A binder at this site on the chromo domain of human chromodomain-helicase-DNA-binding protein 2 faced mixed chemistry: a strand bearing both acidic and basic side chains, beside a helix where charged residues surround hydrophobic ones. The binder was an antibody Fv. All structures and outcomes here were predictions, with no affinity measurements behind them.

Target: ETIEKVLDSRLGKKGATGASTTVYAIEANGDPSGDFDTEKDEGEIQYLIKWKGWSYIHSTWESEESLQQQKVKGLKKLENFKKKEDEIKQWLG

Starting design: VH: QVQLVQSGAEVKKPGASVKVSCKASGYIIKRDLFNWMRQAPGQGLEWMGWILPENGGTTYADKFQGRVTFTLDTSISTAYMELSRLRSDDTAVYYCARSNLFLILFQYWGQGTLVTVSS VL: DVVMTQSPLSLPVTLGQPASISCRSSQSLVDDDGDSDLHWYLQKPGQSPQLLIYLVSSRASGVPDRFSGSGSGTDFTLKISRVEAEDVGVYYCMQGLQAPYTFGQGTKLEIK

In silico complex, binder last:
């Protein structure tokens, strides 16, 4: 699979990634990170990935580790996203 | 399914203000922007600016700076656009749309709100 | 500001025939990922605009494959291989690279 764009980041419930996080899966089964309690649950940084060849409703939340393990193409786009996110945060204060 | 429902049509006199609401429902990515566009009768689309729900930060197109204000009521997932000192060339359909913060494209649009400014 | 220029502005087409719409930007739309942030919308009569094509050539969900986009940098094209009655409306290109985000003037497609 190839990353088309990285759309967002979050602190999500560890393991709340992959196919269970598509719009379709969330509508059917609920958001697997929806009951995340930062005081009780282990968290991880997750990135919302728009996949090449798939519509936006098939986007998934992924950890960087998961993306590296899957050997996805386009990981440079994740690094570009991190830089852009940092710039936006500085601009917004 | 994401939906954006806007408030109803308004008729205003020159010099008045108008406040249009845009209520979002369905699954929503927290950092998605509320954008505002307008379209005068028979004319093209014009981006007015956006508001970021995460922190209330705004960007206004220069043309509207000083006359437009975007606000939020996050408790009811609703964005507002207020345009002041209305004049007849502000007559338009006003649209809200959601876009991602890092990829600006408008996947979800409200139904539009006609604002008519006439004396 | 990035100026988006469409041609033609009026496009009468016979049903079943192809249509082509050009969009030119006043500066490059290539972002840091190497993508061109050029998107196409269709506004059918009496409706809100709807996303048709994004990032030059990607079809939005539910968009028929008779719609295709191409181009890069500053020159972009939307093609409809066989125009159907439901394709009537105004087509807009838009740049999403930098604020203020700007639209072309629109191309009104109608059946002659």
């Amino acid at each position: 699979e190839t990353i088309e764009k990285v759309l967002d980041s979050r602190l999500g419930k560890k393991g709340a990634t992959g196919a269970s996080t598509t719009v379709y899966a969330i509508e059917a089964n609920g958001d697997p990170s929806g009951d995340f309690d930062t005081e009780k649950d282990e968290g991880e940084i997750q990135y919302l990935i728009k996949w090449k060849g798939w519509s936006y409703i098939h986007s998934t939340w992924e950890s960087e580790e998961s993306l590296q393990q899957q050997k996805v193409k386009g990981l440079k786009k994740l690094e570009n996203f991190k830089k852009k996110e940092d710039e936006i945060k500085q601009w917004l204060g | 399914q994401v939906q954006l429902v806007q408030s109803g049509a308004e008729v205003k006199k020159p010099g008045a203000s108008v406040k249009v609401s845009c209520k979002a429902s369905g699954y929503i990515i927290k950092r998605d922007l509320f954008n505002w566009m307008r379209q005068a009768p028979g004319q093209g689309l014009e981006w007015m600016g956006w508001i970021l729900p995460e922190n209330g930060g705004t960007t206004y197109a220069d043309k509207f700076q000083g006359r437009v204000t975007f606000t939020l009521d996050t408790s009811i997932s609703t964005a507002y656009m207020e345009l002041s000192r209305l004049r007849s060339d502000d007559t338009a359909v006003y649209y809200c749309a959601r876009s991602n913060l890092f990829l600006i494209l408008f996947q979800y649009w409200g139904q539009g709100t006609l604002v008519t400014v006439s004396s | 500001d990035v100026v988006m220029t469409q041609s033609p502005l009026s496009l009468p087409v016979t049903l079943g025939q192809p249509a082509s719409i050009s969009c030119r930007s006043s500066q490059s739309l290539v972002d840091d990922d190497g993508d061109s942030d050029l998107h196409w919308y269709l506004q059918k009569p009496g409706q809100s605009p709807q996303l048709l094509i994004y990032l030059v050539s990607s079809r939005a969900s539910g968009v028929p494959d008779r719609f295709s986009g191409s181009g890069s940098g500053t020159d972009f094209t939307l093609k409809i291989s066989r125009v159907e009655a439901e394709d009537v409306g105004v087509y807009y290109c838009m740049q999403g690279l930098q604020a203020p985000y700007t639209f072309g003037q629109g191309t009104k497609l109608e059946i002659k």

Binder residues are marked HC (heavy chain) or LC (light chain) and numbered sequentially along each chain; unmarked residues are the target's. Initially, CDR-H1 lay against Asp8, CDR-H3 reached Leu7 and the helix around Phe81, and aspartates in CDR-L1 paired with Lys5 and Lys77. Each variant was compared with the working design, the best up to that point.

## Variant 1

HC Arg31→Lys + LC Asp33→Gly + LC Asp35→Trp + LC Ser58→Asn gave far lower predicted affinity. HC Arg31 had formed salt bridges with Asp8 and Glu85, and both LC aspartates with Lys5, while LC Ser58 only grazed Glu4. The variant could not be placed reliably, and no single replacement could be blamed.

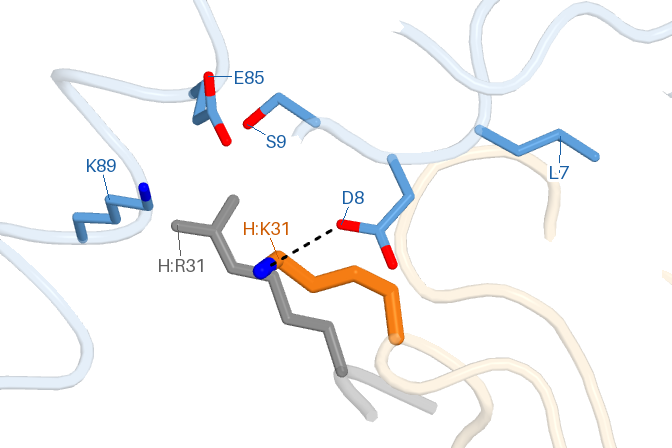
HC Arg31→Lys, with the old side chain gray, the new one orange, and target residues including Asp8, Glu85 and Lys89 blue. Here and below, any dashes link polar atoms that lie close in one sampled model; the text follows the consensus of the predictions, so the two can differ.

## Variant 2

HC Arg31→Gln + LC Asp33→Leu + LC Asp35→Glu + LC Ser58→Tyr was computed to be strongly unfavorable. Two salt-bridging side chains became neutral, which may have mattered, but the modelled complex was too uncertain to reveal new contacts.

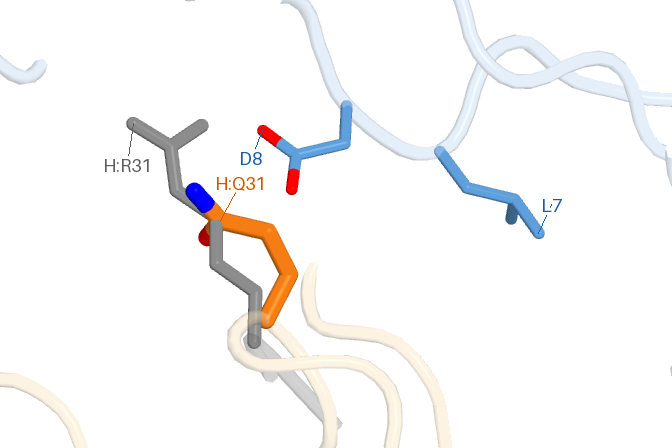
HC Arg31→Gln near Leu7 and Asp8, with the old binder overlaid on the new pose.

## Variant 3

On its own, LC Asp33→Ala was far inferior by the score. This CDR-L1 aspartate had paired with Lys5, rested against Lys77 and hydrogen-bonded to Asn80. With alanine, no dependable binding arrangement emerged, suggesting that the carboxylate anchored the loop between strand and helix.

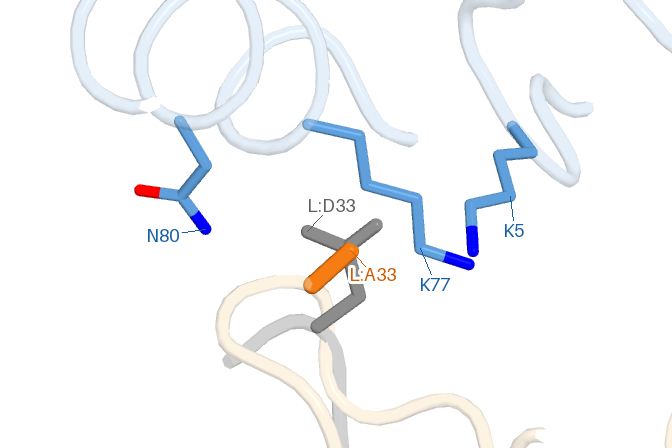
LC Asp33→Ala beside Lys5, Lys77 and Asn80.

## Variant 4

Predicted affinity was lower with LC Asp33→Trp. The indole lay against Lys5, Lys77 and Phe81 and hydrogen-bonded to the Lys77 backbone, but this position's salt bridge and bond to Asn80 disappeared. The added packing probably compensated in part, as alanine could not.

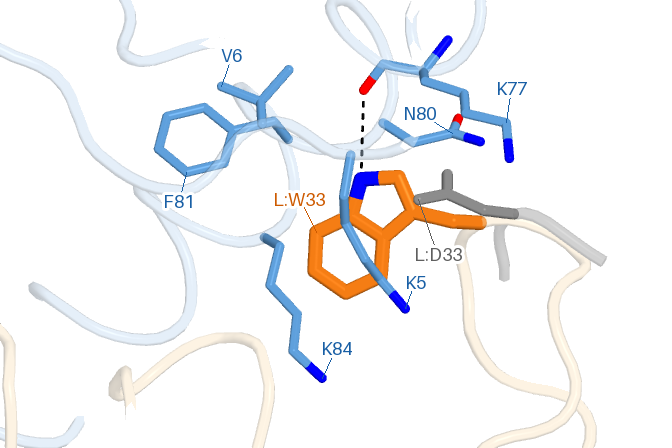
LC Asp33→Trp among Lys5, Lys77, Asn80 and Phe81.

## Variant 5

HC Asn100→Asp, in CDR-H3, was computed to be unfavorable, leaving the starting sequence as the working design. Both side chains touched Leu7, but only asparagine hydrogen-bonded to its backbone. That bond likely required the amide's donor group, which a carboxylate lacks.

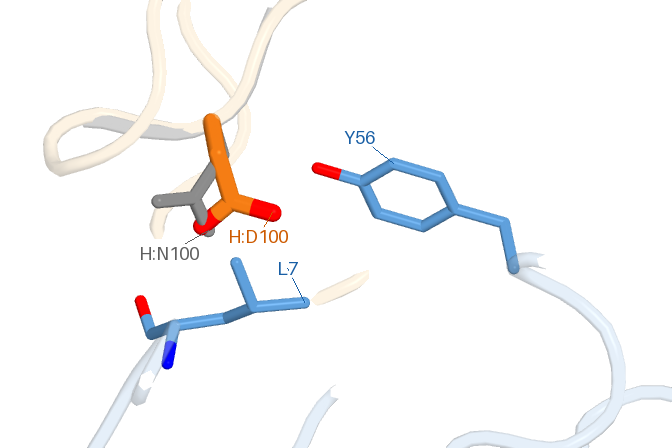
HC Asn100→Asp with Leu7 and Tyr56.

## Variant 6

HC Thr59→Trp + HC Phe102→Lys + LC Asp32→Tyr + LC Asp33→Ala lowered predicted affinity sharply. HC Phe102 had covered the helix, the LC Asp32 backbone had bonded to Asn80, and HC Thr59 had brushed Trp91. The new contacts could not be established. Since the alanine replacement alone had been very costly, little could be learned about the others.

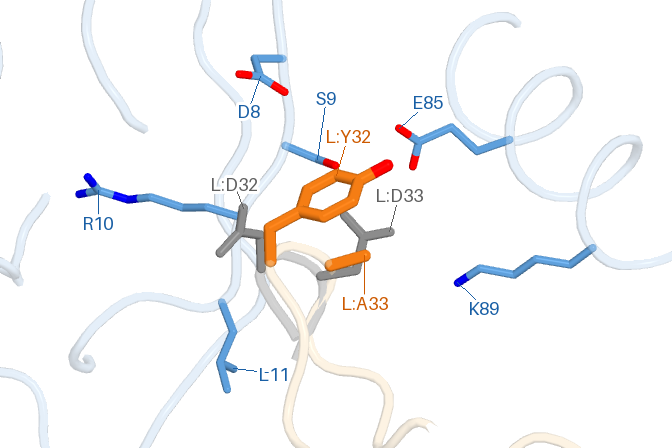
LC Asp33→Ala + LC Asp32→Tyr, with the old binder overlaid on the new pose and Asp8, Arg10, Glu85 and Lys89 drawn.

## Variant 7

HC Arg31→Tyr was superior by the score and became the working design. The CDR-H1 arginine had bridged Asp8 and Glu85 but sat near the positive Lys89. Tyrosine packed against both acids and hydrogen-bonded to Glu85, while neighboring HC Lys30 took over the salt bridges. The gain plausibly came from relieving repulsion while preserving charge pairing.

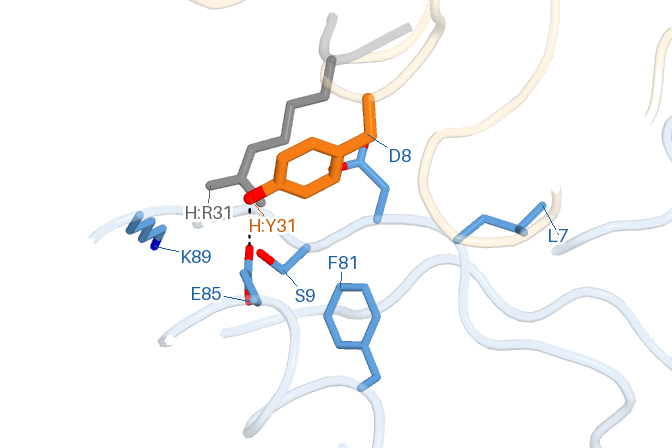
HC Arg31→Tyr among Asp8, Phe81, Glu85 and Lys89.

## Variant 8

Predicted affinity was higher with HC Ile29→Thr, which was carried forward. Isoleucine had leaned on Asp8 and Leu48. Threonine instead hydrogen-bonded to Asp8, and the HC Tyr31 backbone gained a bond to the same residue. A small hydroxyl-bearing side chain apparently suited this acidic spot better than a hydrocarbon.

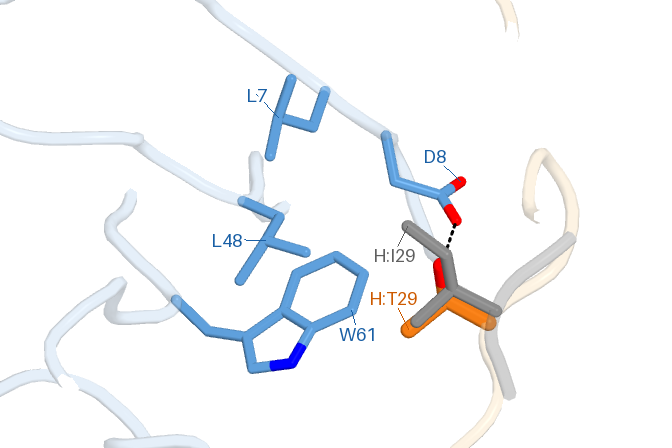
HC Ile29→Thr near Leu7, Asp8, Leu48 and Trp61.

## Variant 9

LC Asp35→Trp left predicted affinity about the same and was not kept. Salt bridges to Lys5 and Lys77 gave way to packing against Glu4, Lys5 and Lys52 and a hydrogen bond to the Glu4 backbone. Broader contact seemed to offset the lost charge at this CDR-L1 position.

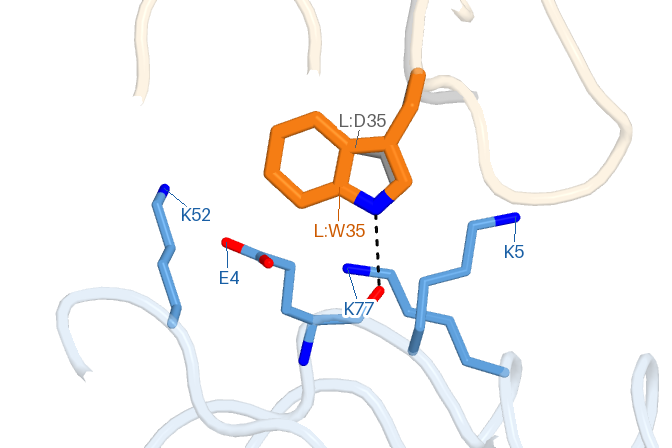
LC Asp35→Trp with Glu4, Lys5, Lys52 and Lys77.

## Variant 10

HC Gly56→Arg + HC Leu105→Thr + HC Gln107→Glu + LC Ala99→Pro was computed to be roughly neutral, so the working design stood. None of these positions had held a persistent target contact in that design, and afterward only HC Glu107 grazed Tyr56. Elsewhere, gains including a hydrogen bond from HC Arg98 to Tyr56 may have balanced the loss of the salt bridge between HC Lys30 and Asp8.

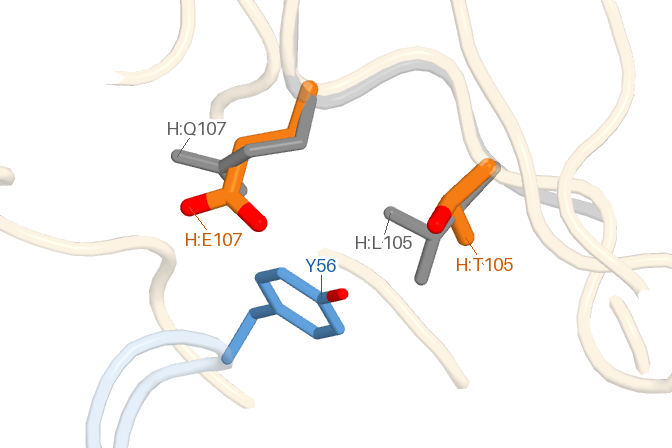
HC Gln107→Glu + HC Leu105→Thr, shown with Tyr56.

## Variant 11

HC Ile28→Leu + HC Pro53→Leu + HC Leu105→Thr + HC Gln107→Glu was slightly superior by the score, and all four replacements were adopted. Their only direct contact was a glancing one between HC Glu107 and Tyr56. HC Arg98 again bonded to Tyr56, this time with the HC Lys30 bridge to Asp8 intact. The small benefit may therefore have been indirect, and could not be assigned to one replacement.

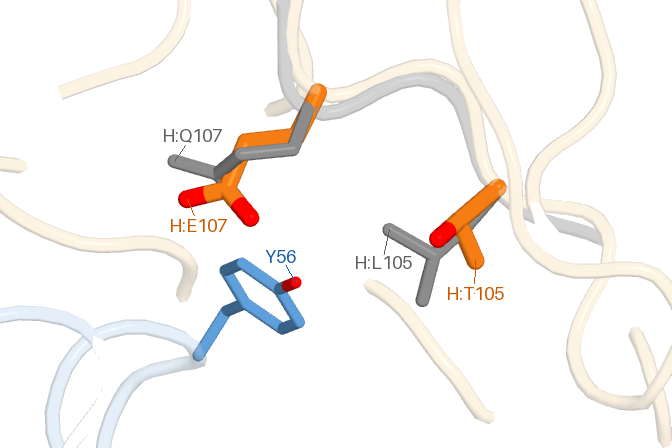
Tyr56 drawn with HC Gln107→Glu + HC Leu105→Thr.

## Variant 12

HC Leu28→Ile + HC Tyr31→Lys + HC Thr105→Gly + HC Glu107→Gln was computed to be unfavorable and was dropped. HC Lys31 formed salt bridges with Asp8 and Glu85 but lacked tyrosine's packing against Phe81 and Glu85. Hydrogen bonds to Asp8 from HC positions 29, 30 and 31 also vanished. Disruption of that network was a plausible cause, though the replacements were not tested separately.

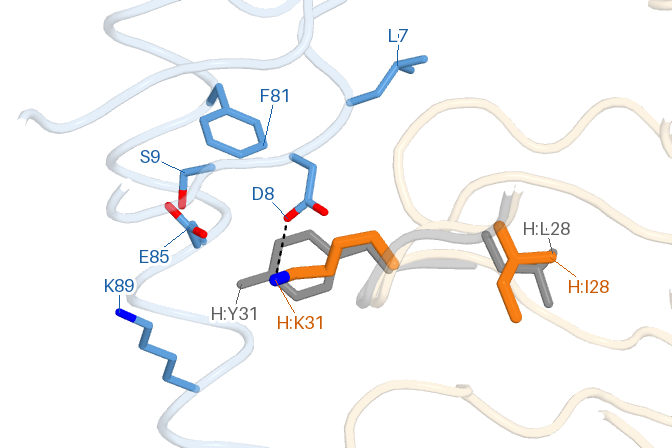
HC Tyr31→Lys + HC Leu28→Ile with Asp8, Phe81, Glu85 and Lys89.

## Variant 13

With HC Thr29→His, predicted affinity was lower, and threonine stayed. Histidine reached Leu48 but gave up the hydrogen bond to Asp8, while HC Tyr27 lost its packing against Val23 and Ile26 and its backbone bond to Glu27. The bulkier ring may have displaced this part of CDR-H1.

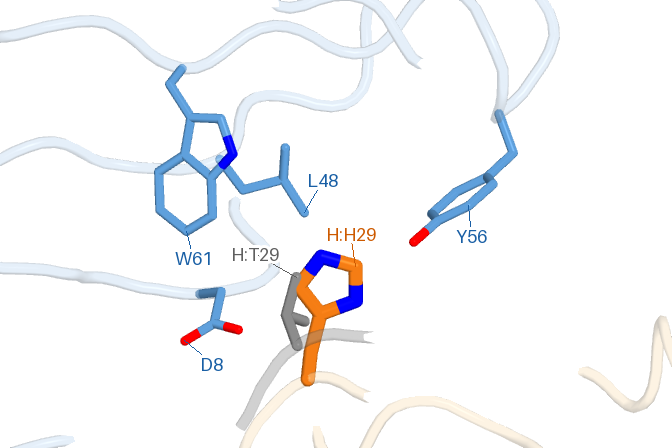
HC Thr29→His near Asp8, Leu48, Tyr56 and Trp61.

## Variant 14

HC Phe102→Val was about equal by the score and was not adopted. Valine in CDR-H3 still touched Phe81 and Lys84 but no longer Glu85 or Ile88. New packing of HC Leu52 and HC Asn55 against Leu92 perhaps made up the difference.

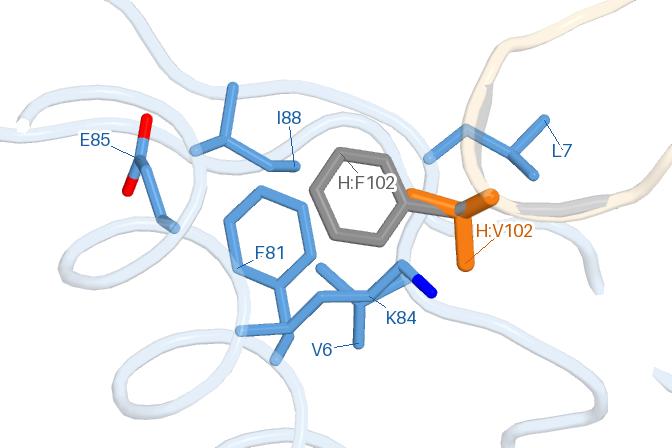
HC Phe102→Val with Phe81, Lys84, Glu85 and Ile88.

## The resulting design

The best design was variant 11, far superior to the start by the score. It carried HC Ile28→Leu + HC Ile29→Thr + HC Arg31→Tyr + HC Pro53→Leu + HC Leu105→Thr + HC Gln107→Glu, with the LC unchanged.

Final design: VH: QVQLVQSGAEVKKPGASVKVSCKASGYLTKYDLFNWMRQAPGQGLEWMGWILLENGGTTYADKFQGRVTFTLDTSISTAYMELSRLRSDDTAVYYCARSNLFLITFEYWGQGTLVTVSS VL: DVVMTQSPLSLPVTLGQPASISCRSSQSLVDDDGDSDLHWYLQKPGQSPQLLIYLVSSRASGVPDRFSGSGSGTDFTLKISRVEAEDVGVYYCMQGLQAPYTFGQGTKLEIK

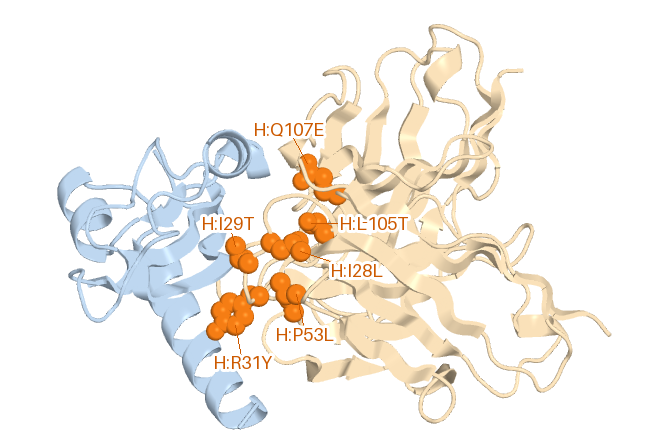
The whole final complex, with the target pale blue, the binder pale orange, and side chains differing from the start as orange spheres.

The predictions favored a hydrogen-bond network around Asp8: a small hydroxyl side chain at HC 29, supported by HC Lys30, and tyrosine at HC 31 reaching Phe81 and Glu85. They also favored an amide at HC 100 for the Leu7 backbone and aspartate at LC 33 for Lys5 and Asn80. There was more latitude at HC 102, where either phenylalanine or valine could pack against the helix, and at LC 35, which accepted tryptophan. By these predictions, the things to avoid were a positive charge at HC 31, a bulky residue at HC 29, an acid at HC 100 and, above all, loss of the LC Asp33 carboxylate.